# Shaping a nanobody against the small subunit of 3-isopropylmalate dehydratase

How does a binder cover hydrophobic side chains that lie among charged ones? Burying nonpolar surface generally helps proteins associate, but taking water away from a charge is costly unless a polar partner replaces it. This site on the 3-isopropylmalate dehydratase small subunit from Pyrococcus horikoshii poses that problem, with leucines, isoleucines and aromatic rings set between arginines and acidic residues.

Target sequence: MITTGKVWKFGDDISTDEITPGRYNLTKDPKELAKIAFIEVRPDFARNVRPGDVVVAGKNFGIGSSRESAALALKALGIAGVIAESFGRIFYRNAINIGIPLLLGKTEGLKDGDLVTVNWETGEVRKGDEILMFEPLEDFLLEIVREGGILEYIRRRGDLCIR

Starting nanobody (VHH): QLQLVETGGGLVKPGGSLRLSCVVSGFPAFIYSFAWVRQAPGKELEWVSTISGLFDITYYEDSVRGRFTISTDNAKNTLYLQMSSLKPEDTAVYYCARRYRDRSTGTYVFDPWGQGTQVTVSS

In silico complex, binder last:
């Protein structure tokens, strides 16, 4: 899983409500959720993001409620994945469950608007001649993401088995 | 860097209970899978239990099933092994370790390890 796209850089403590604000979040329709992604924090995001682009953030990305809408919105926009220093646990699980890959690590070296090539399996991020390394998903979680999410994984495998 | 520290071992009578703790630092525990592994005197390492932190999926070695419970507390970034109905055969050094699958060999690897905590079950 290697993608090339533009970095959309955010800060620390980006809540699920900042990703998909509750006053707009009346549906689980992916097309409607895509339109409101970051609409109050970064109104140009939904208009200008392209499939393969990358969300990059600091600490505690996706904190807040258990709403699936944040992950669904990013998926619907064609976001290749998210790179952050750390994640809210529920967002992390929701993202994996619908096939969004995640990387953990210090994001100082990635700037808003950078063009990057990301290997989501190895955690290698290339920016021009510079290579940055991030902590990739454990193999079990990566298999779920490769299948396109938990439902597809279970259909092929029969259940969750990590022995 | 990921570090693991076990506590909670001690001396207990047969039929008694103990709770072992493994404090995880450096990374959130929920992004990894962990195991408890034990080594009795003069014996090989024996896998005891595994947990996936993200999905709370647990597995147990047959001899401990129903007596031991592995769990996590994400607020404290700590995993636990609650042991009950302890038997002399449970006497061992207990380690927590990160468990992952090595992609090149297809086998499971335990790395890093904690330092271990002694559990002694005797009258």
């Amino acid at each position: 899983m290697i993608t090339t796209g533009k970095v959309w850089k955010f800060g620390d403590d980006i809540s699920t409500d900042e990703i998909t604000p509750g006053r707009y979040n009346l549906t689980k329709d992916p097309k409607e959720l895509a339109k409101i992604a970051f609409i109050e924090v970064r109104p140009d995001f939904a208009r200008n993001v392209r499939p393969g682009d990358v969300v990059v953030a600091g600490k505690n990305f996706g904190i807040g409620s258990s709403r699936e809408s944040a992950a669904l919105a990013l998926k619907a926009l064609g976001i290749a994945g998210v790179i952050a220093e750390s994640f809210g646990r529920i967002f992390y699980r929701n993202a994996i469950n619908i096939g969004i890959p995640l990387l953990l690590g210090k994001t100082e070296g990635l700037k808003d608007g950078d063009l990057v090539t990301v290997n989501w399996e190895t955690g290698e991020v290339r920016k021009g001649d510079e290579i940055l390394m991030f902590e990739p998903l454990e193999d079990f979680l990566l298999e779920i993401v490769r299948e396109g999410g938990i439902l597809e994984y279970i259909r092929r495998r029969g259940d969750l088995c990590i022995r | 860097q990921l570090q693991l520290v076990e506590t909670g071992g001690g001396l207990v009578k047969p039929g008694g209970s103990l709770r072992l703790s493994c404090v995880v630092s450096g990374f959130p525990a929920f992004i990894y899978s962990f195991a408890w592994v034990r080594q009795a005197p003069g014996k090989e390492l024996e896998w005891v239990s595994t947990i996936s932190g993200l999905f709370d999926i647990t597995y147990y070695e047959d001899s401990v099933r129903g007596r031991f419970t592995i769990s996590t507390d994400n607020a404290k970034n700590t995993l636990y092994l609650q042991m009950s109905s302890l038997k002399p055969e449970d006497t061992a050094v207990y380690y927590c370790a990160r468990r992952y699958r090595d992609r090149s060999t297809g086998t499971y690897v335990f790395d890093p390890w904690g330092q271990g905590t002694q559990v002694t079950v005797s009258s």

All structures and binding effects described here come from computational prediction, not from experiment. Residues are numbered sequentially along each chain, without an antibody numbering scheme. Each variant is made from and compared with the baseline, the best design so far.

## 1. R99K

Predicted binding is essentially unchanged by R99K in CDR3, and the baseline stays. Lysine preserves the positive charge and the hydrogen bond to the backbone of target R163, but loses arginine's packing against that residue. That packing appears to matter little.

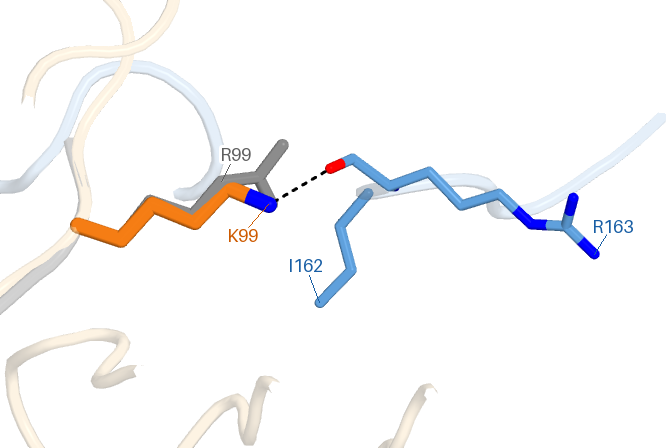
R99K is shown with the old side chain in gray, the new one in orange, and target I162 and R163 in blue. Here and below, any dashes link polar atoms that lie close in one sampled model; the text goes by what most predictions agree on, which may be fewer bonds.

## 2. F30Y+S52D

F30Y+S52D is computed to be unfavorable and is dropped. In CDR1, tyrosine still lies against target R89 and Y92 and adds a hydrogen bond to the F87 backbone. In CDR2, aspartate presses against target I162, which serine only grazed, while binder S33 loses a hydrogen bond to target E138. A carboxylate beside a hydrophobic residue may be costly, though the two substitutions are not separated here.

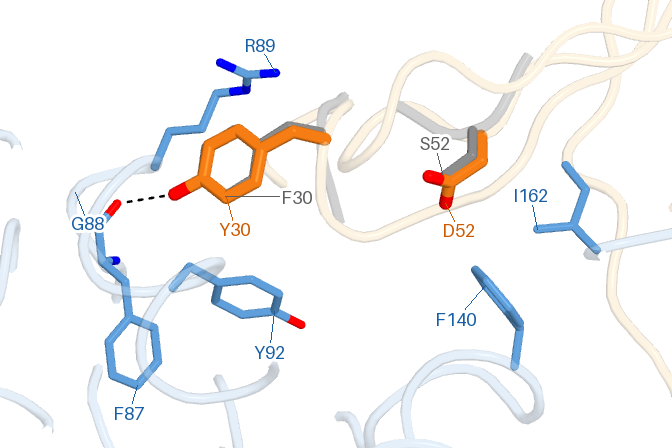
F30Y+S52D is shown with target F87, R89, Y92, F140 and I162.

## 3. I31V+F55Y

With I31V+F55Y, predicted binding is improved, and this variant becomes the baseline. The smaller valine in CDR1 maintains contact with target Y92 and L104. In CDR2, the ring at position 55 stays among the target's helical residues R93, F140, L141 and I144, and its new hydroxyl hydrogen bonds to N97. Adding a polar partner without sacrificing packing is a plausible benefit, although valine may also contribute.

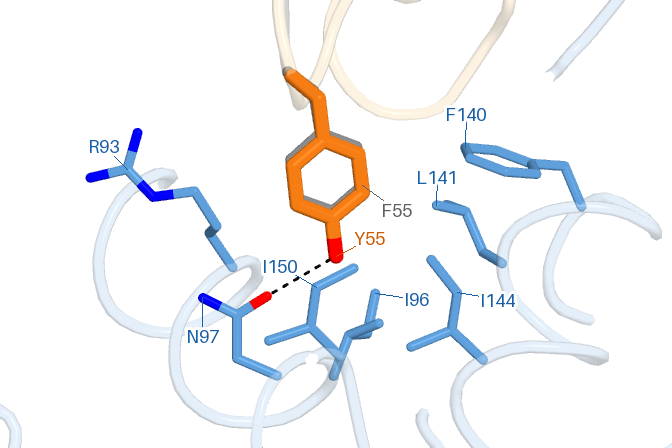
F55Y is shown among target R93, N97, F140, L141 and I144.

## 4. Y55F+R98H

Predicted affinity is much lower for Y55F+R98H, so neither substitution is kept. Phenylalanine retains the hydrophobic packing but cannot hydrogen bond to target N97. In CDR3, histidine replaces arginine's salt bridge to target E138 with a hydrogen bond, as suits a shorter, mostly neutral side chain. Either loss could account for the decline.

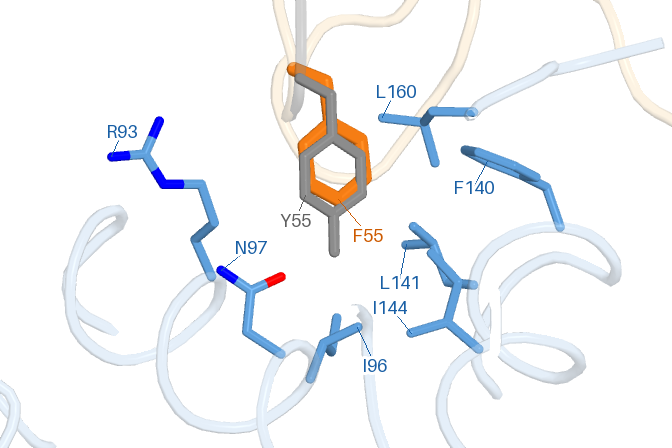
Y55F is shown with target R93, N97, F140 and L160.

## 5. V31W+Y108W

V31W+Y108W reduces predicted binding and is set aside. Binder W31 reaches beyond valine's partners to target residues including F87 and L137, and hydrogen bonds to the P136 backbone. In CDR3, however, W108 gives up tyrosine's packing against target R163 and only brushes I162. A larger footprint in one loop does not ensure a better interface overall.

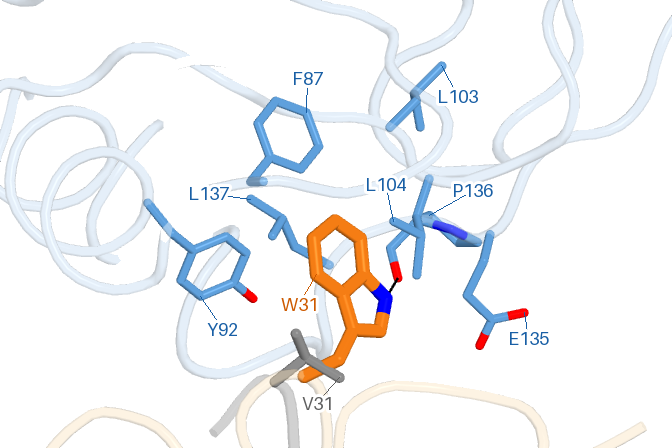
V31W is shown with target F87, Y92, L104, P136 and L137.

## 6. S52Q

Predicted affinity is higher with S52Q, which joins I31V and F55Y in the baseline. Serine scarcely reaches target F140 and I162, whereas glutamine rests against both, and binder I57 also gains contact with F140. The longer, uncharged side chain probably fills space that serine leaves open.

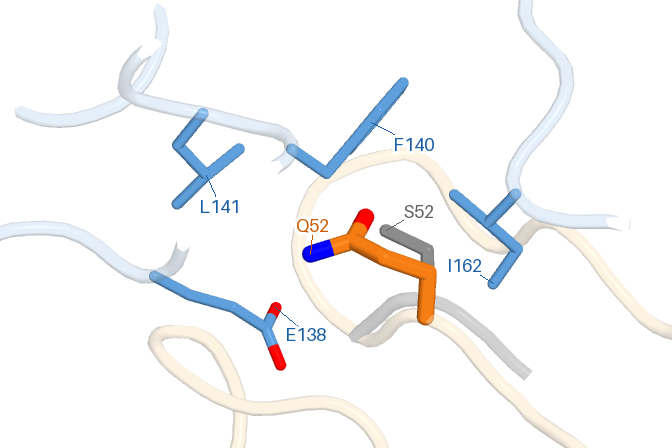
S52Q is shown beside target E138, F140, L141 and I162.

## 7. Q52W

Q52W is computed to be strongly unfavorable, so glutamine stays. Tryptophan still contacts target F140 and I162 and extends to E138, but binder S33 loses both its backbone and side-chain hydrogen bonds to that glutamate. Binder Y55 also loses contact with target L141. The bulky indole seems to disturb its neighbors.

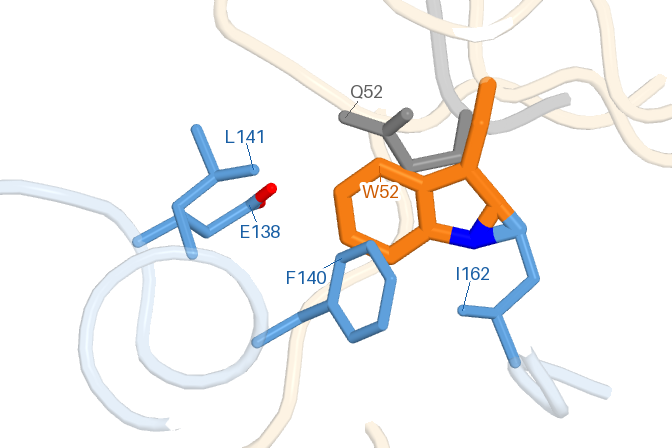
Q52W is shown beside target E138, F140, L141 and I162.

## 8. R103Y

Predicted binding is slightly reduced by R103Y in CDR3, and arginine is retained. Tyrosine replaces a close approach of like charges with a hydrogen bond to target R146, which looks helpful locally. Elsewhere, binder Y55 loses contact with target L160, but the contacts do not clearly explain the small decline.

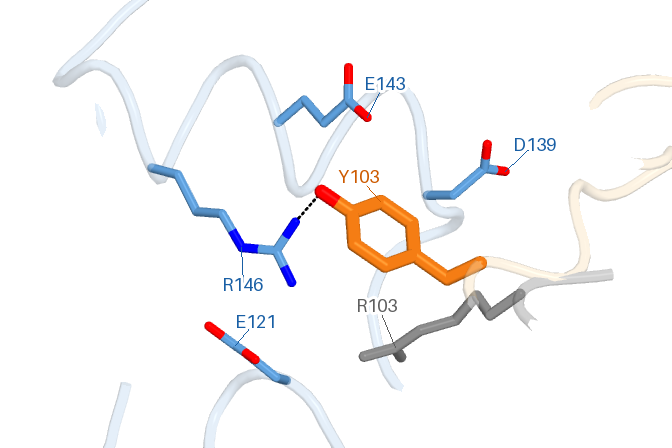
R103Y is shown with target E121, D139, E143 and R146.

## 9. V31W+Y108S

For V31W+Y108S, predicted affinity is much lower, and the baseline stands. Binder W31 again spreads across the target surface around Y92 and L104. Serine at 108 loses tyrosine's hydrogen bond to the target I162 backbone and most of its contact with R163, and binder Y59 loses the equivalent interactions. A weaker hold on the target's C-terminus is a likely factor, though W31 may share the blame.

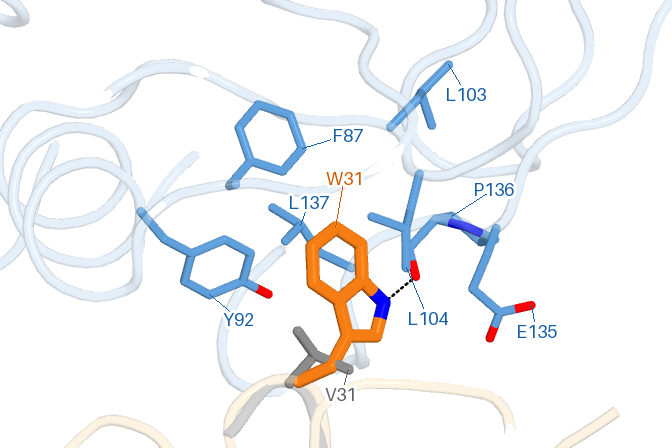
V31W is shown against target F87, Y92, L104, E135 and P136.

## 10. Y32L+R99Q

Y32L+R99Q slightly lowers predicted affinity and is not carried forward. Leucine in CDR1 cannot make tyrosine's hydrogen bond to target E135, and glutamine loses arginine's bond to the target I162 backbone. Both new side chains merely skim target E138. A new hydrogen bond from binder Q52 to that glutamate may offset part of the cost.

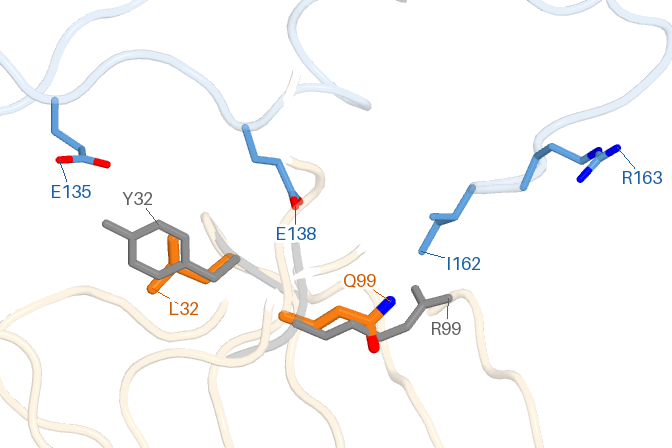
Y32L+R99Q is shown with target E135, E138, I162 and R163.

## 11. F30Y

F30Y alone leaves predicted binding about the same, so the baseline keeps phenylalanine. The ring still meets target R89 and Y92, and a hydrogen bond to the F87 backbone appears, while binder S33 loses one to target E138. This neutral result points toward S52D as the liability in variant 2, although the baseline has since changed.

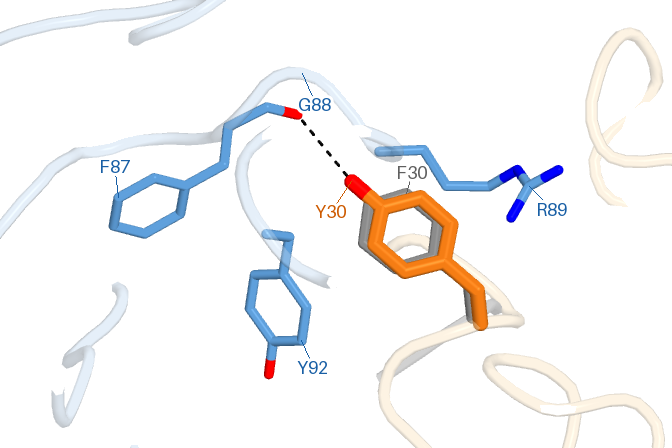
F30Y is shown beside target F87, G88, R89 and Y92.

## 12. Y55H

Y55H is computed to be roughly neutral and is not adopted. Histidine loses tyrosine's packing against target R93, F140, L141, I144 and L160, yet preserves the hydrogen bond to N97. This suggests that the polar contact is valuable, though a salt bridge gained between binder R98 and target E138 may also compensate.

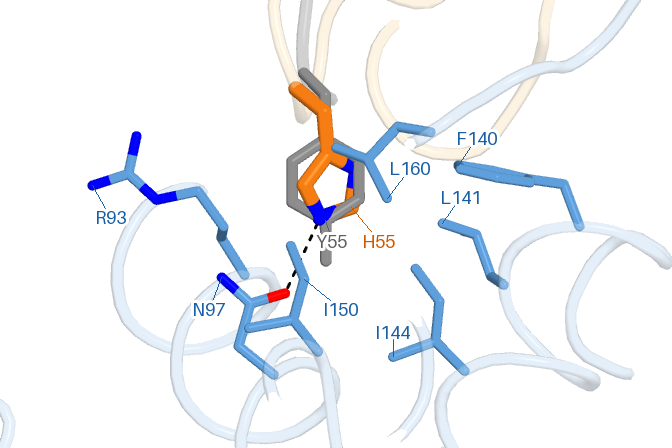
Y55H is shown among target R93, N97, F140, I144 and L160.

## 13. R101D

Predicted binding is reduced with R101D in CDR3, so arginine remains. Both side chains make only glancing contact with target D139, but aspartate brings a negative charge toward that acidic residue. Binder R99 and Y108 also lose hydrogen bonds to the target I162 backbone. Charge repulsion may be shifting the loop.

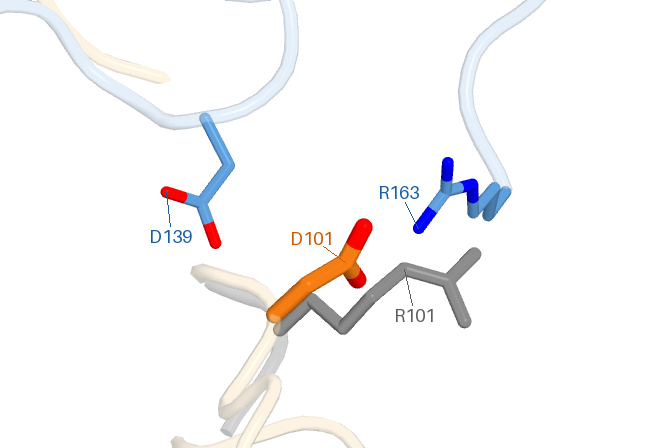
R101D is shown with target D139 and R163.

## 14. F34W+R99Q

F34W+R99Q is computed to be favorable, and both substitutions enter the baseline. Position 34 in CDR1 has no persistent target contact before or after, and glutamine at 99 gives up the bond to the target I162 backbone. Elsewhere, binder Q52 gains a hydrogen bond to target E138, and binder L54 meets target I96. Those gains also occur in variant 10, so the contacts alone do not explain the improvement. An indirect effect on loop shape is possible.

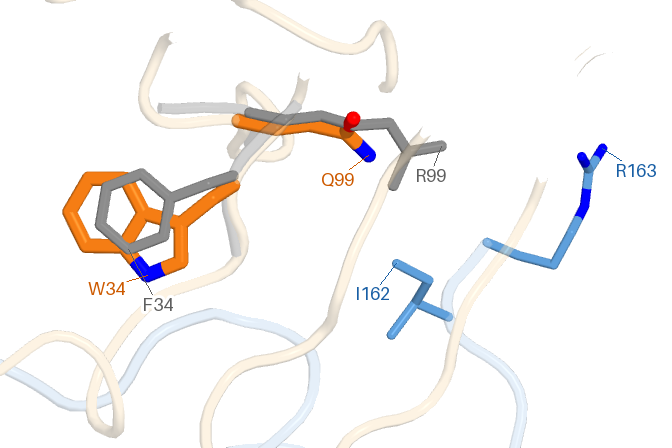
F34W+R99Q is shown with target I162 and R163.

## 15. Y32L

On its own, Y32L lowers predicted affinity and is rejected. Tyrosine both lies against and hydrogen bonds to E135, on a target strand, whereas leucine only grazes target E138. This isolated change suggests that position 32 benefits from tyrosine's combination of reach and polarity.

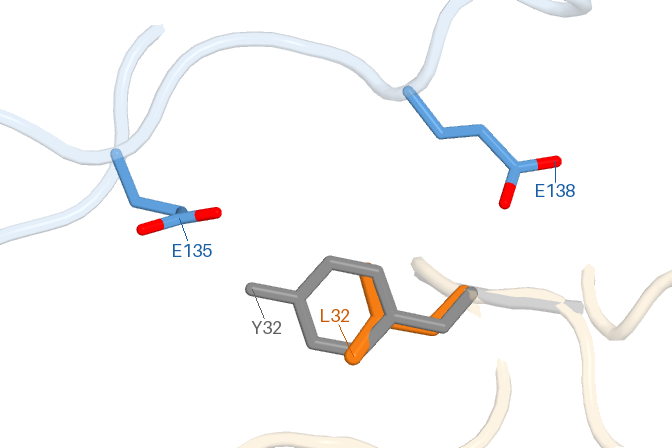
Y32L is shown beside target E135 and E138.

## 16. Y32L+V109K

Predicted binding is reduced for Y32L+V109K, leaving the baseline in place. The interactions with target E135 disappear again, as does the bond from binder Q52 to target E138. Neither valine nor lysine at CDR3 position 109 consistently touches the target, so the result resembles Y32L alone.

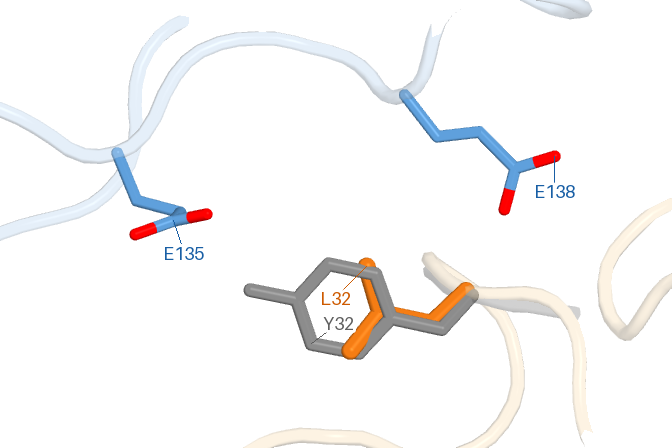
Y32L is shown with target E135 and E138.

## 17. Q99V+R103Y

Q99V+R103Y is computed to be highly unfavorable and is discarded. No reliable binding arrangement emerges, so the new contacts cannot be described. In the baseline, Q99 has no lasting target contact, while R103 forms salt bridges with target E121 and D139. Tyrosine cannot replace these, and the branched valine might alter CDR3, but both explanations are tentative.

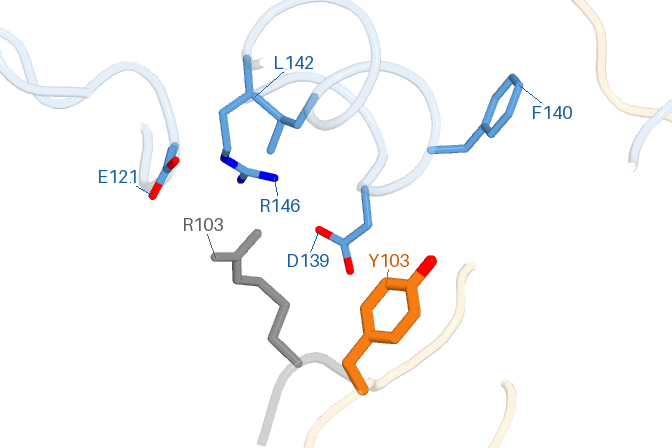
R103Y is shown with target E121, D139, L142 and R146.

## 18. F30I+Y32K

With F30I+Y32K, predicted binding is greatly reduced, and both aromatic residues stay. Isoleucine still contacts target R89 and Y92, and lysine exchanges tyrosine's hydrogen bond to target E135 for a salt bridge. Binder Y55 loses contact with target I150. These changes do not readily explain so large a decline, though the rings may supply a shape and rigidity that their replacements lack.

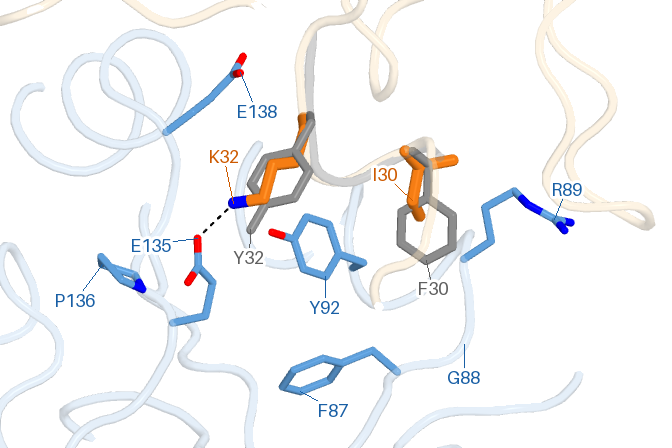
F30I+Y32K is shown with target R89, Y92, E135 and E138.

## 19. Y32N+Q52N

Predicted affinity is far lower for Y32N+Q52N, and the baseline is retained. Binder N32 is polar but apparently too short to reach target E135. Binder N52 preserves glutamine's contacts with target E138, F140 and I162, yet binder S33 loses its backbone bond to E138, and binder Y55 parts from target I150 and L160. Either shortened side chain could contribute.

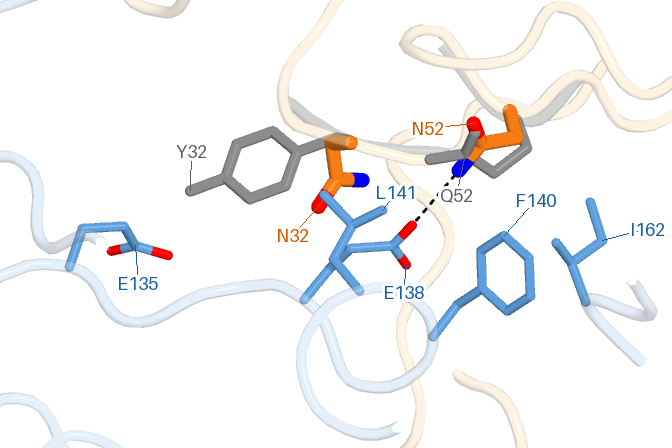
Y32N+Q52N is shown with target E135, E138, F140 and I162.

## The resulting design and what the target favors

The best design is variant 14, which carries I31V+F34W+S52Q+F55Y+R99Q. Its predicted binding is much improved over the start, and its interface is modelled with confidence.

Final sequence: QLQLVETGGGLVKPGGSLRLSCVVSGFPAFVYSWAWVRQAPGKELEWVSTIQGLYDITYYEDSVRGRFTISTDNAKNTLYLQMSSLKPEDTAVYYCARQYRDRSTGTYVFDPWGQGTQVTVSS

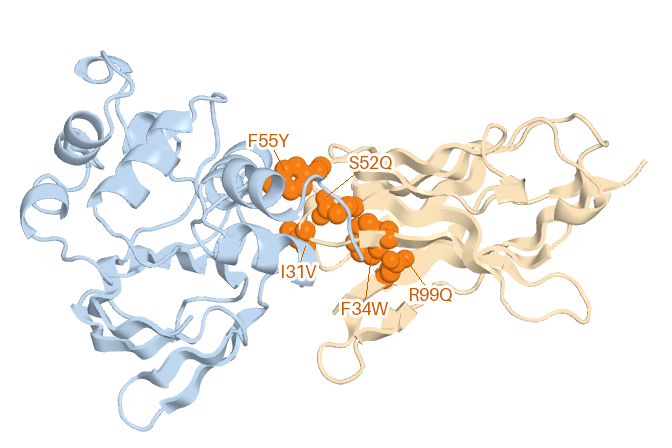
The whole complex is shown with the target in pale blue, the binder in pale orange and the side chains that differ from the start as orange spheres.

In CDR2, the predictions favor uncharged side chains that combine packing with a hydrogen bond. Glutamine at 52 covers target F140 and I162 while bonding to E138. Tyrosine at 55 lies among the target's helical residues and bonds to N97, and histidine serves about as well.

In CDR1, they favor phenylalanine or tyrosine at 30 against target R89 and Y92, a compact hydrophobic residue at 31, and tyrosine at 32 facing target E135. Binder S33 supplies hydrogen bonds to target E138.

In CDR3, the preferred design keeps arginines at 98, 101 and 103, opposite an acidic stretch of the target, and needs no positive charge at 99. Binder Y108, together with Y59 in CDR2, holds the target's C-terminus. The evidence for positions 31, 34, 98 and 108 comes only from paired substitutions and is less certain.

The predictions argue against tryptophan at 52, aspartate at 101 and probably at 52, and the replacements tried for Y32. They also show that an added contact is worth judging alongside whatever the neighboring residues lose.